Scientist: The binder covers a mostly helical surface, edged by a strand and a charged loop, on a Pseudomonas protein with a resolvase/invertase-type recombinase catalytic domain.

The target is: MRLHRIKYFRLSLQEPEDSVEKSTRHDVFDAVFFDETADDAANRAGLEKLIRYIQCGDTVVVDSMASLSSSTEQLCTLIRRLIEKQVTLEFLNEDLIFRHDCLEVVEPIIAVMEALAEFERAAAREKQATGIAAAKIRGLYKGRKKKLSDNQVVSLIDRARAGESKSKLARDFDISRQTLYRYLRST

The starting design, a 68-residue minibinder, is: PSPEDEDEKLRRKQLALNALKLLQRLKEQFQHRLDQQGPDGDPRYRRLKKILEKIDGYLTLFAAFLSE

How do they meet?

Colleague: The binder's first helix runs from the target's loop around Asp101 onto a nonpolar stretch around Ile109. Its second follows the target from Glu126 back to Val105. Every structure and change in binding here is a prediction rather than a measurement. Each mutant is compared with the parent, the best design so far.

Scientist: What does Arg47Glu do?

Colleague: It scores below the parent. On the second helix, Arg47 lies against the target's Phe119 and Ala122 and forms a salt bridge with Glu126. Glutamate keeps only Phe119. Replacing an attraction to Glu126 with a like charge probably explains the drop.

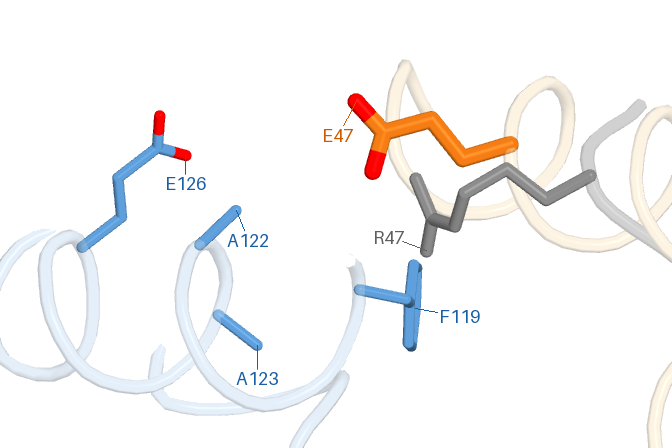
Arg47Glu, with the old side chain gray, the new one orange, and target residues Phe119, Ala122, Ala123 and Glu126 blue. Only one of the repeated predictions is pictured each time, with dashes for its possible hydrogen bonds; the description keeps to bonds found in a majority of the models.

Scientist: And Pro43Phe?

Colleague: That scores about level with the parent, so proline stays. At the start of the second helix, either residue only grazes the target's Glu126, and the larger ring finds no new partner.

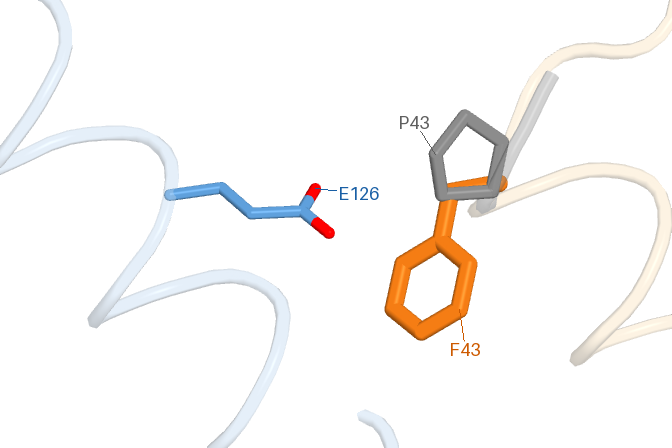
Pro43Phe beside the target's Glu126.

Scientist: How does Arg12Glu fare?

Colleague: It scores far below the parent. Arg12, on the first helix, forms salt bridges with the target's Asp101 and Glu104, hydrogen-bonds to the Asp101 backbone and rests against Cys102, although the target's Arg99 is close. The mutant cannot be placed on the target with confidence, so its contacts are unknown. The acidic patch probably repels glutamate.

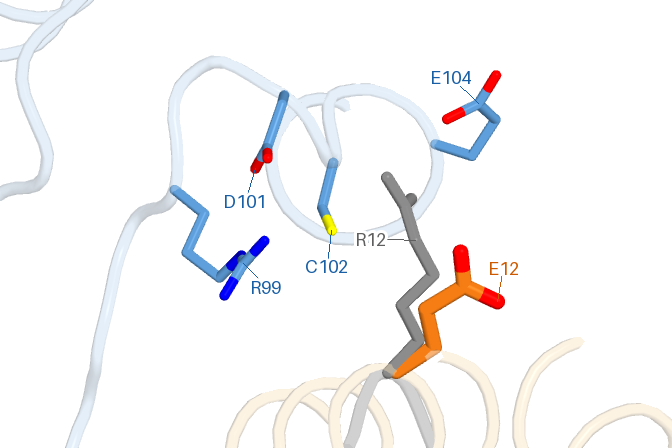
Arg12Glu with the target's Arg99, Asp101, Cys102 and Glu104.

Scientist: What about Phe62Val?

Colleague: This mutant scores far below the parent. Late in the second helix, Phe62 covers the target's Val105 and Pro108, whereas valine reaches only Pro108. The binder's Leu23 also loses the target's Val112, while its Phe65 gains Glu104. A small, beta-branched residue may fill the space poorly and suit the helix less well.

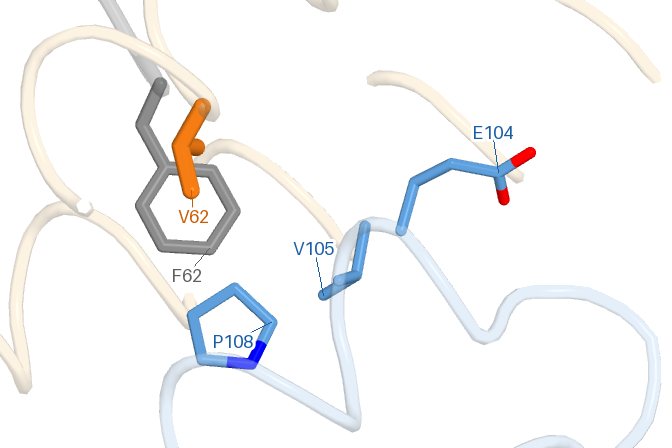
Phe62Val with the target's Glu104, Val105 and Pro108.

Scientist: And Phe62Leu?

Colleague: It scores roughly even with the parent, which keeps Phe62. Leucine also holds Pro108 without Val105, so that lost contact alone cannot explain valine's result. Phe65 again meets Glu104, and the binder's Leu15 picks up Val105, though its Tyr58 loses Val112. Leucine's greater bulk and preference for helices may make it an adequate substitute.

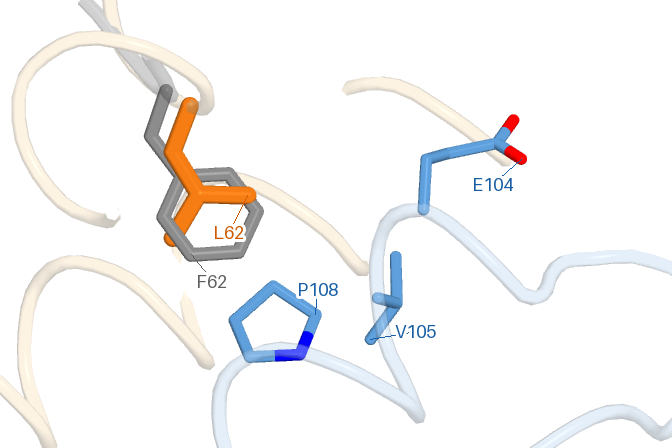
Phe62Leu with the target's Glu104, Val105 and Pro108.

Scientist: What happens with Asp40Pro and Arg44Leu together?

Colleague: The pair scores above the parent and is carried forward. Position 40, in the binder's connecting loop, has no lasting target contact before or after. On the second helix, Arg44 only brushes the target's Phe119 and Glu126, but leucine settles against both, plus Ala122 and Ala123. The binder's Arg33 also gains Phe119, and its Leu15 gains Val105.

Covering this largely nonpolar patch may outweigh the changes at Glu126, which loses its salt bridge to Arg47 and now has the binder's acidic Asp42 nearby. Proline might also stiffen the loop, and neither swap can be credited alone.

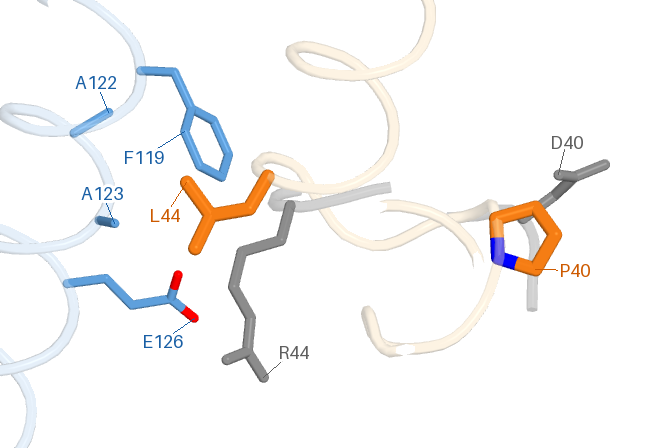
Arg44Leu and Asp40Pro, with the target's Phe119, Ala122, Ala123 and Glu126.

Scientist: What does Arg12Glu do in this parent?

Colleague: Again it scores far below. Arginine's salt bridges, backbone hydrogen bond and contact with Cys102 all go, and glutamate forms nothing stable in their place. Along the same helix, Leu22 gains the target's Leu96 while Leu23 loses Ile109. The repeat suggests that the target's acidic patch needs a positive partner.

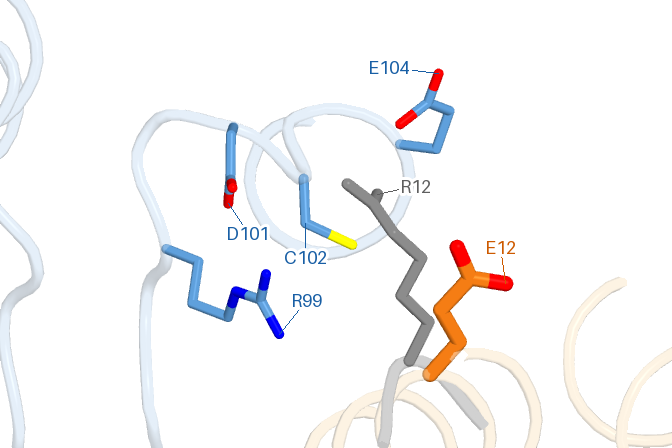
Arg12Glu and the target's Arg99, Asp101, Cys102 and Glu104.

Scientist: How about Asn18Gln?

Colleague: Mutant and parent score about the same, so Asn18 stays. From the first helix, asparagine touches the target's Asp95 and hydrogen-bonds to its backbone. The longer glutamine lies along Asp95 and Leu96 and bonds to the Ile97 backbone instead. Elsewhere, the binder's Leu15 gains Cys102 and its Arg12 loses the Asp101 salt bridge. It looks like an even trade, with either amide suiting the strand.

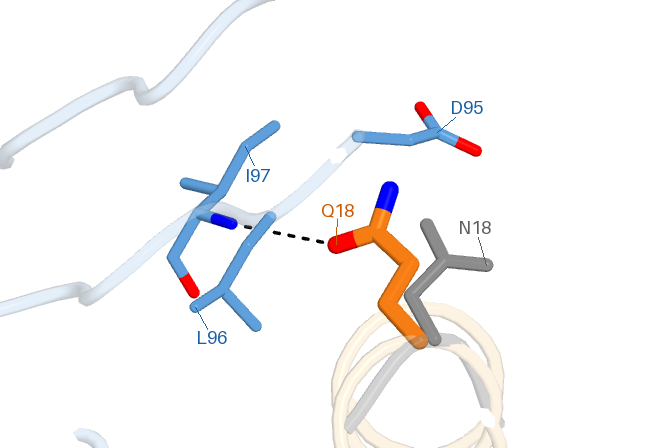
Asn18Gln beside the target's Asp95, Leu96 and Ile97.

Scientist: And Ala19Leu with Leu22Val?

Colleague: Together they score far below the parent. Both first-helix positions touch the target's Ile109 before and after. Leu19 adds Val105 and Val106, and Val22 adds Leu96, but the binder's Asn18 loses its backbone hydrogen bond. The added contacts don't explain the drop. Leucine may crowd a space suited to alanine, or valine may weaken the helix, but the effects cannot be separated.

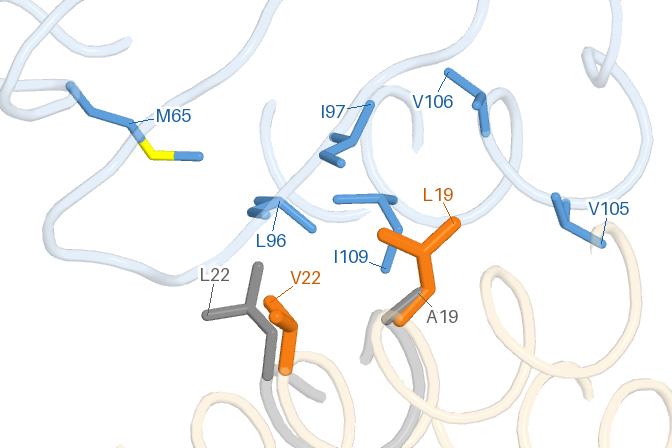
Ala19Leu and Leu22Val among target residues including Leu96, Val105, Val106 and Ile109.

Scientist: What of Asn18Phe with Ala19Glu?

Colleague: That mutant scores far below the parent, and no reliable arrangement of the complex emerges. Phenylalanine cannot supply asparagine's hydrogen bond to the target's Asp95, and glutamate would put a charge where alanine meets the nonpolar Ile109. Either or both could be responsible.

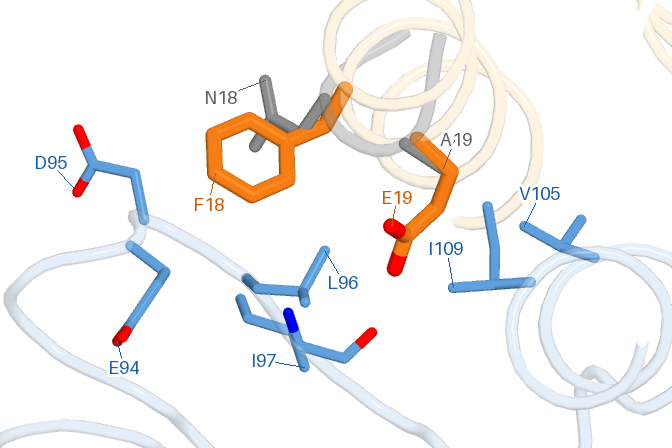
Asn18Phe and Ala19Glu, with target residues including Asp95, Ile97, Val105 and Ile109.

Scientist: What does Lys49Asp do?

Colleague: It scores on a par with the parent and is not kept. Neither side chain at this second-helix position steadily engages the target, which is probably why reversing the charge is tolerated.

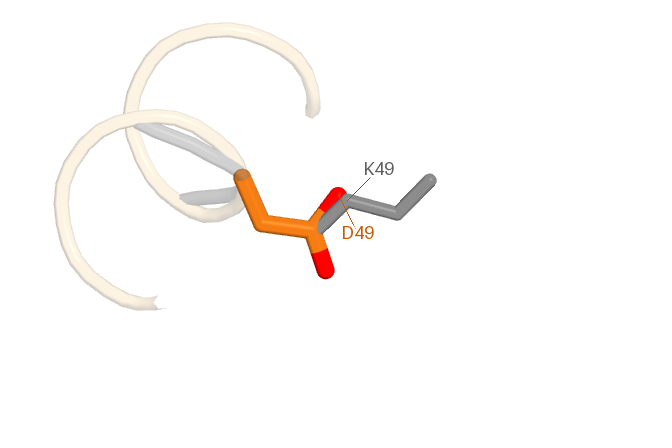
Lys49Asp, with the old binder laid onto the new pose and no target residue near enough to draw.

Scientist: And Arg12Asp with Ile51Met?

Colleague: This pair scores far below the parent. Its position on the target is too uncertain to describe new contacts. In the parent, Arg12 engages the acidic patch, and Ile51, on the second helix, sits against the target's Ala115 and Phe119. Given Arg12Glu, aspartate is the likelier cause, though methionine's share is unknown.

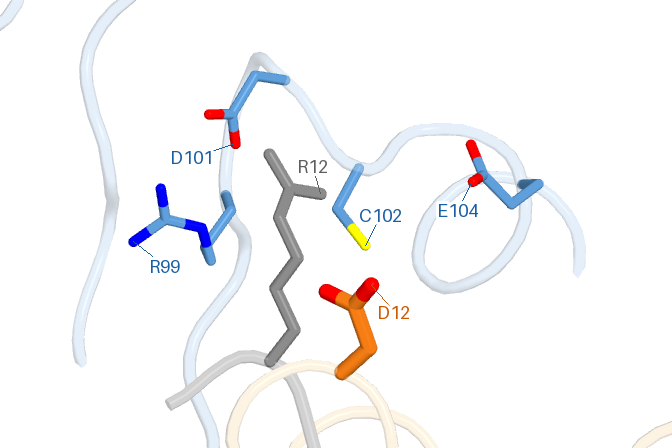
Arg12Asp with the target's Arg99, Asp101, Cys102 and Glu104.

Scientist: How does Leu22Phe fare?

Colleague: It scores above the parent and takes its place. Leucine touches only the target's Ile109. Phenylalanine keeps that contact and extends to Met65, Glu94 and Leu96. The broad ring appears to fill a mostly nonpolar space between the target's helices and strand.

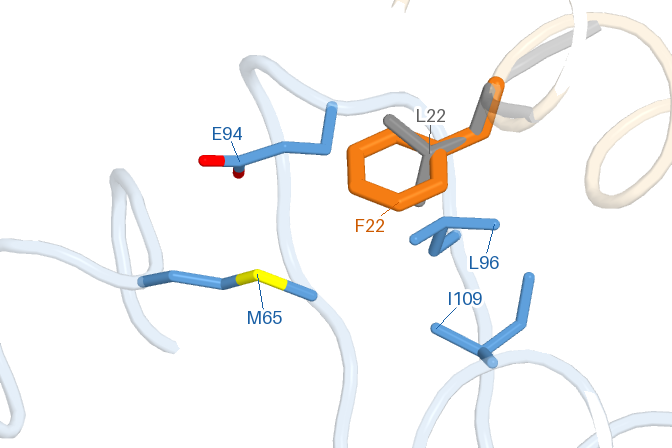
Leu22Phe with the target's Met65, Glu94, Leu96 and Ile109.

Scientist: What about Ile55Thr?

Colleague: It scores much like the parent, so isoleucine remains. On the second helix, Ile55 presses against the target's Val112, which the smaller, more polar threonine hardly reaches. The binder's Phe30 now meets Val112 and may compensate.

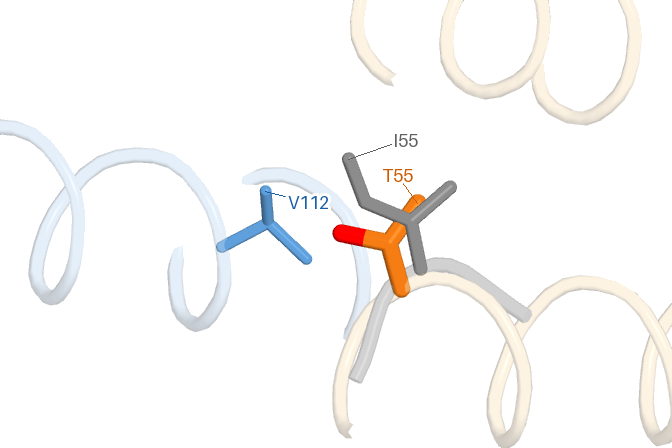
Ile55Thr beside the target's Val112.

Scientist: And Arg11Gln with Ile51Tyr?

Colleague: The combination scores below the parent. On the first helix, glutamine removes a like charge near the target's Arg99 and only skims that residue. Tyrosine keeps Ala115 but trades Phe119 for Val112 and Leu116. The binder's Leu44 also loses Phe119, and its Lys54 shifts from Val112 to Ala115. Poorer coverage of Phe119 is a plausible cause, although neither swap is isolated.

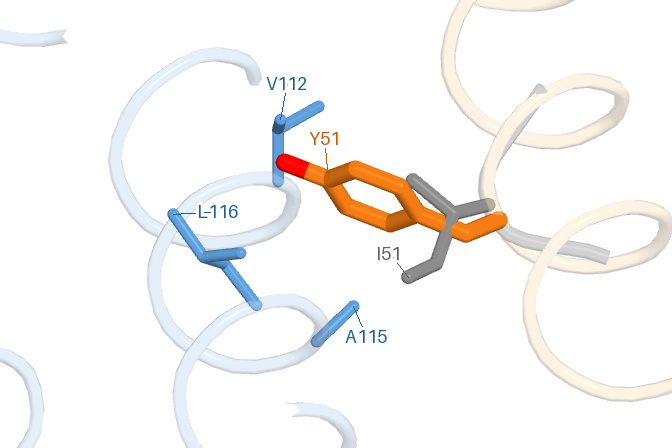
Ile51Tyr with the target's Val112, Ala115 and Leu116, the old binder laid onto the new pose.

Scientist: Which design is best overall?

Colleague: The one carrying Asp40Pro, Arg44Leu and Leu22Phe. It scores far above the start, and its interface is predicted with confidence.

Its sequence is: PSPEDEDEKLRRKQLALNALKFLQRLKEQFQHRLDQQGPPGDPLYRRLKKILEKIDGYLTLFAAFLSE

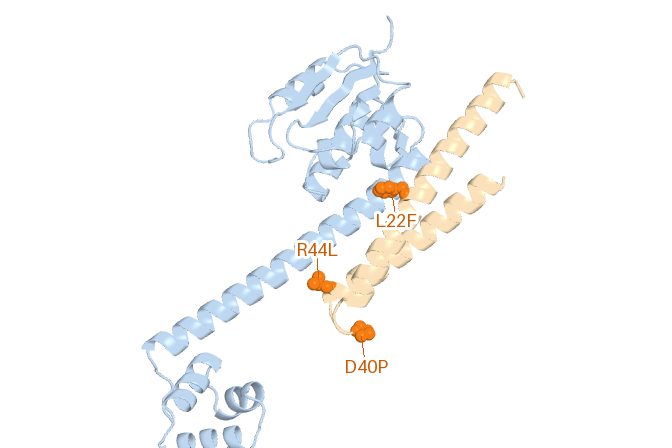
The final complex, with the target pale blue, the binder pale orange, and side chains that differ from the start as orange spheres.

Scientist: What does this target want from a binder?

Colleague: The predictions favor a positive anchor beside a long nonpolar face. That means arginine at binder position 12 for the target's Asp101 and Glu104, and phenylalanine at 22 for Met65, Leu96 and Ile109. They also favor leucine at 44, in company with proline at 40, and retain Arg47 and Ile51 around the target's Phe119. An amide suits position 18, and phenylalanine or leucine suits 62, while 43, 49 and 55 tolerate the swaps tried.

They disfavor acids at 12 or 47 and valine at 62. Less certainly, because the evidence comes from paired swaps, they argue against bulk or charge at 19, losing the hydrogen bond from 18, and pulling side chains away from the target's Phe119.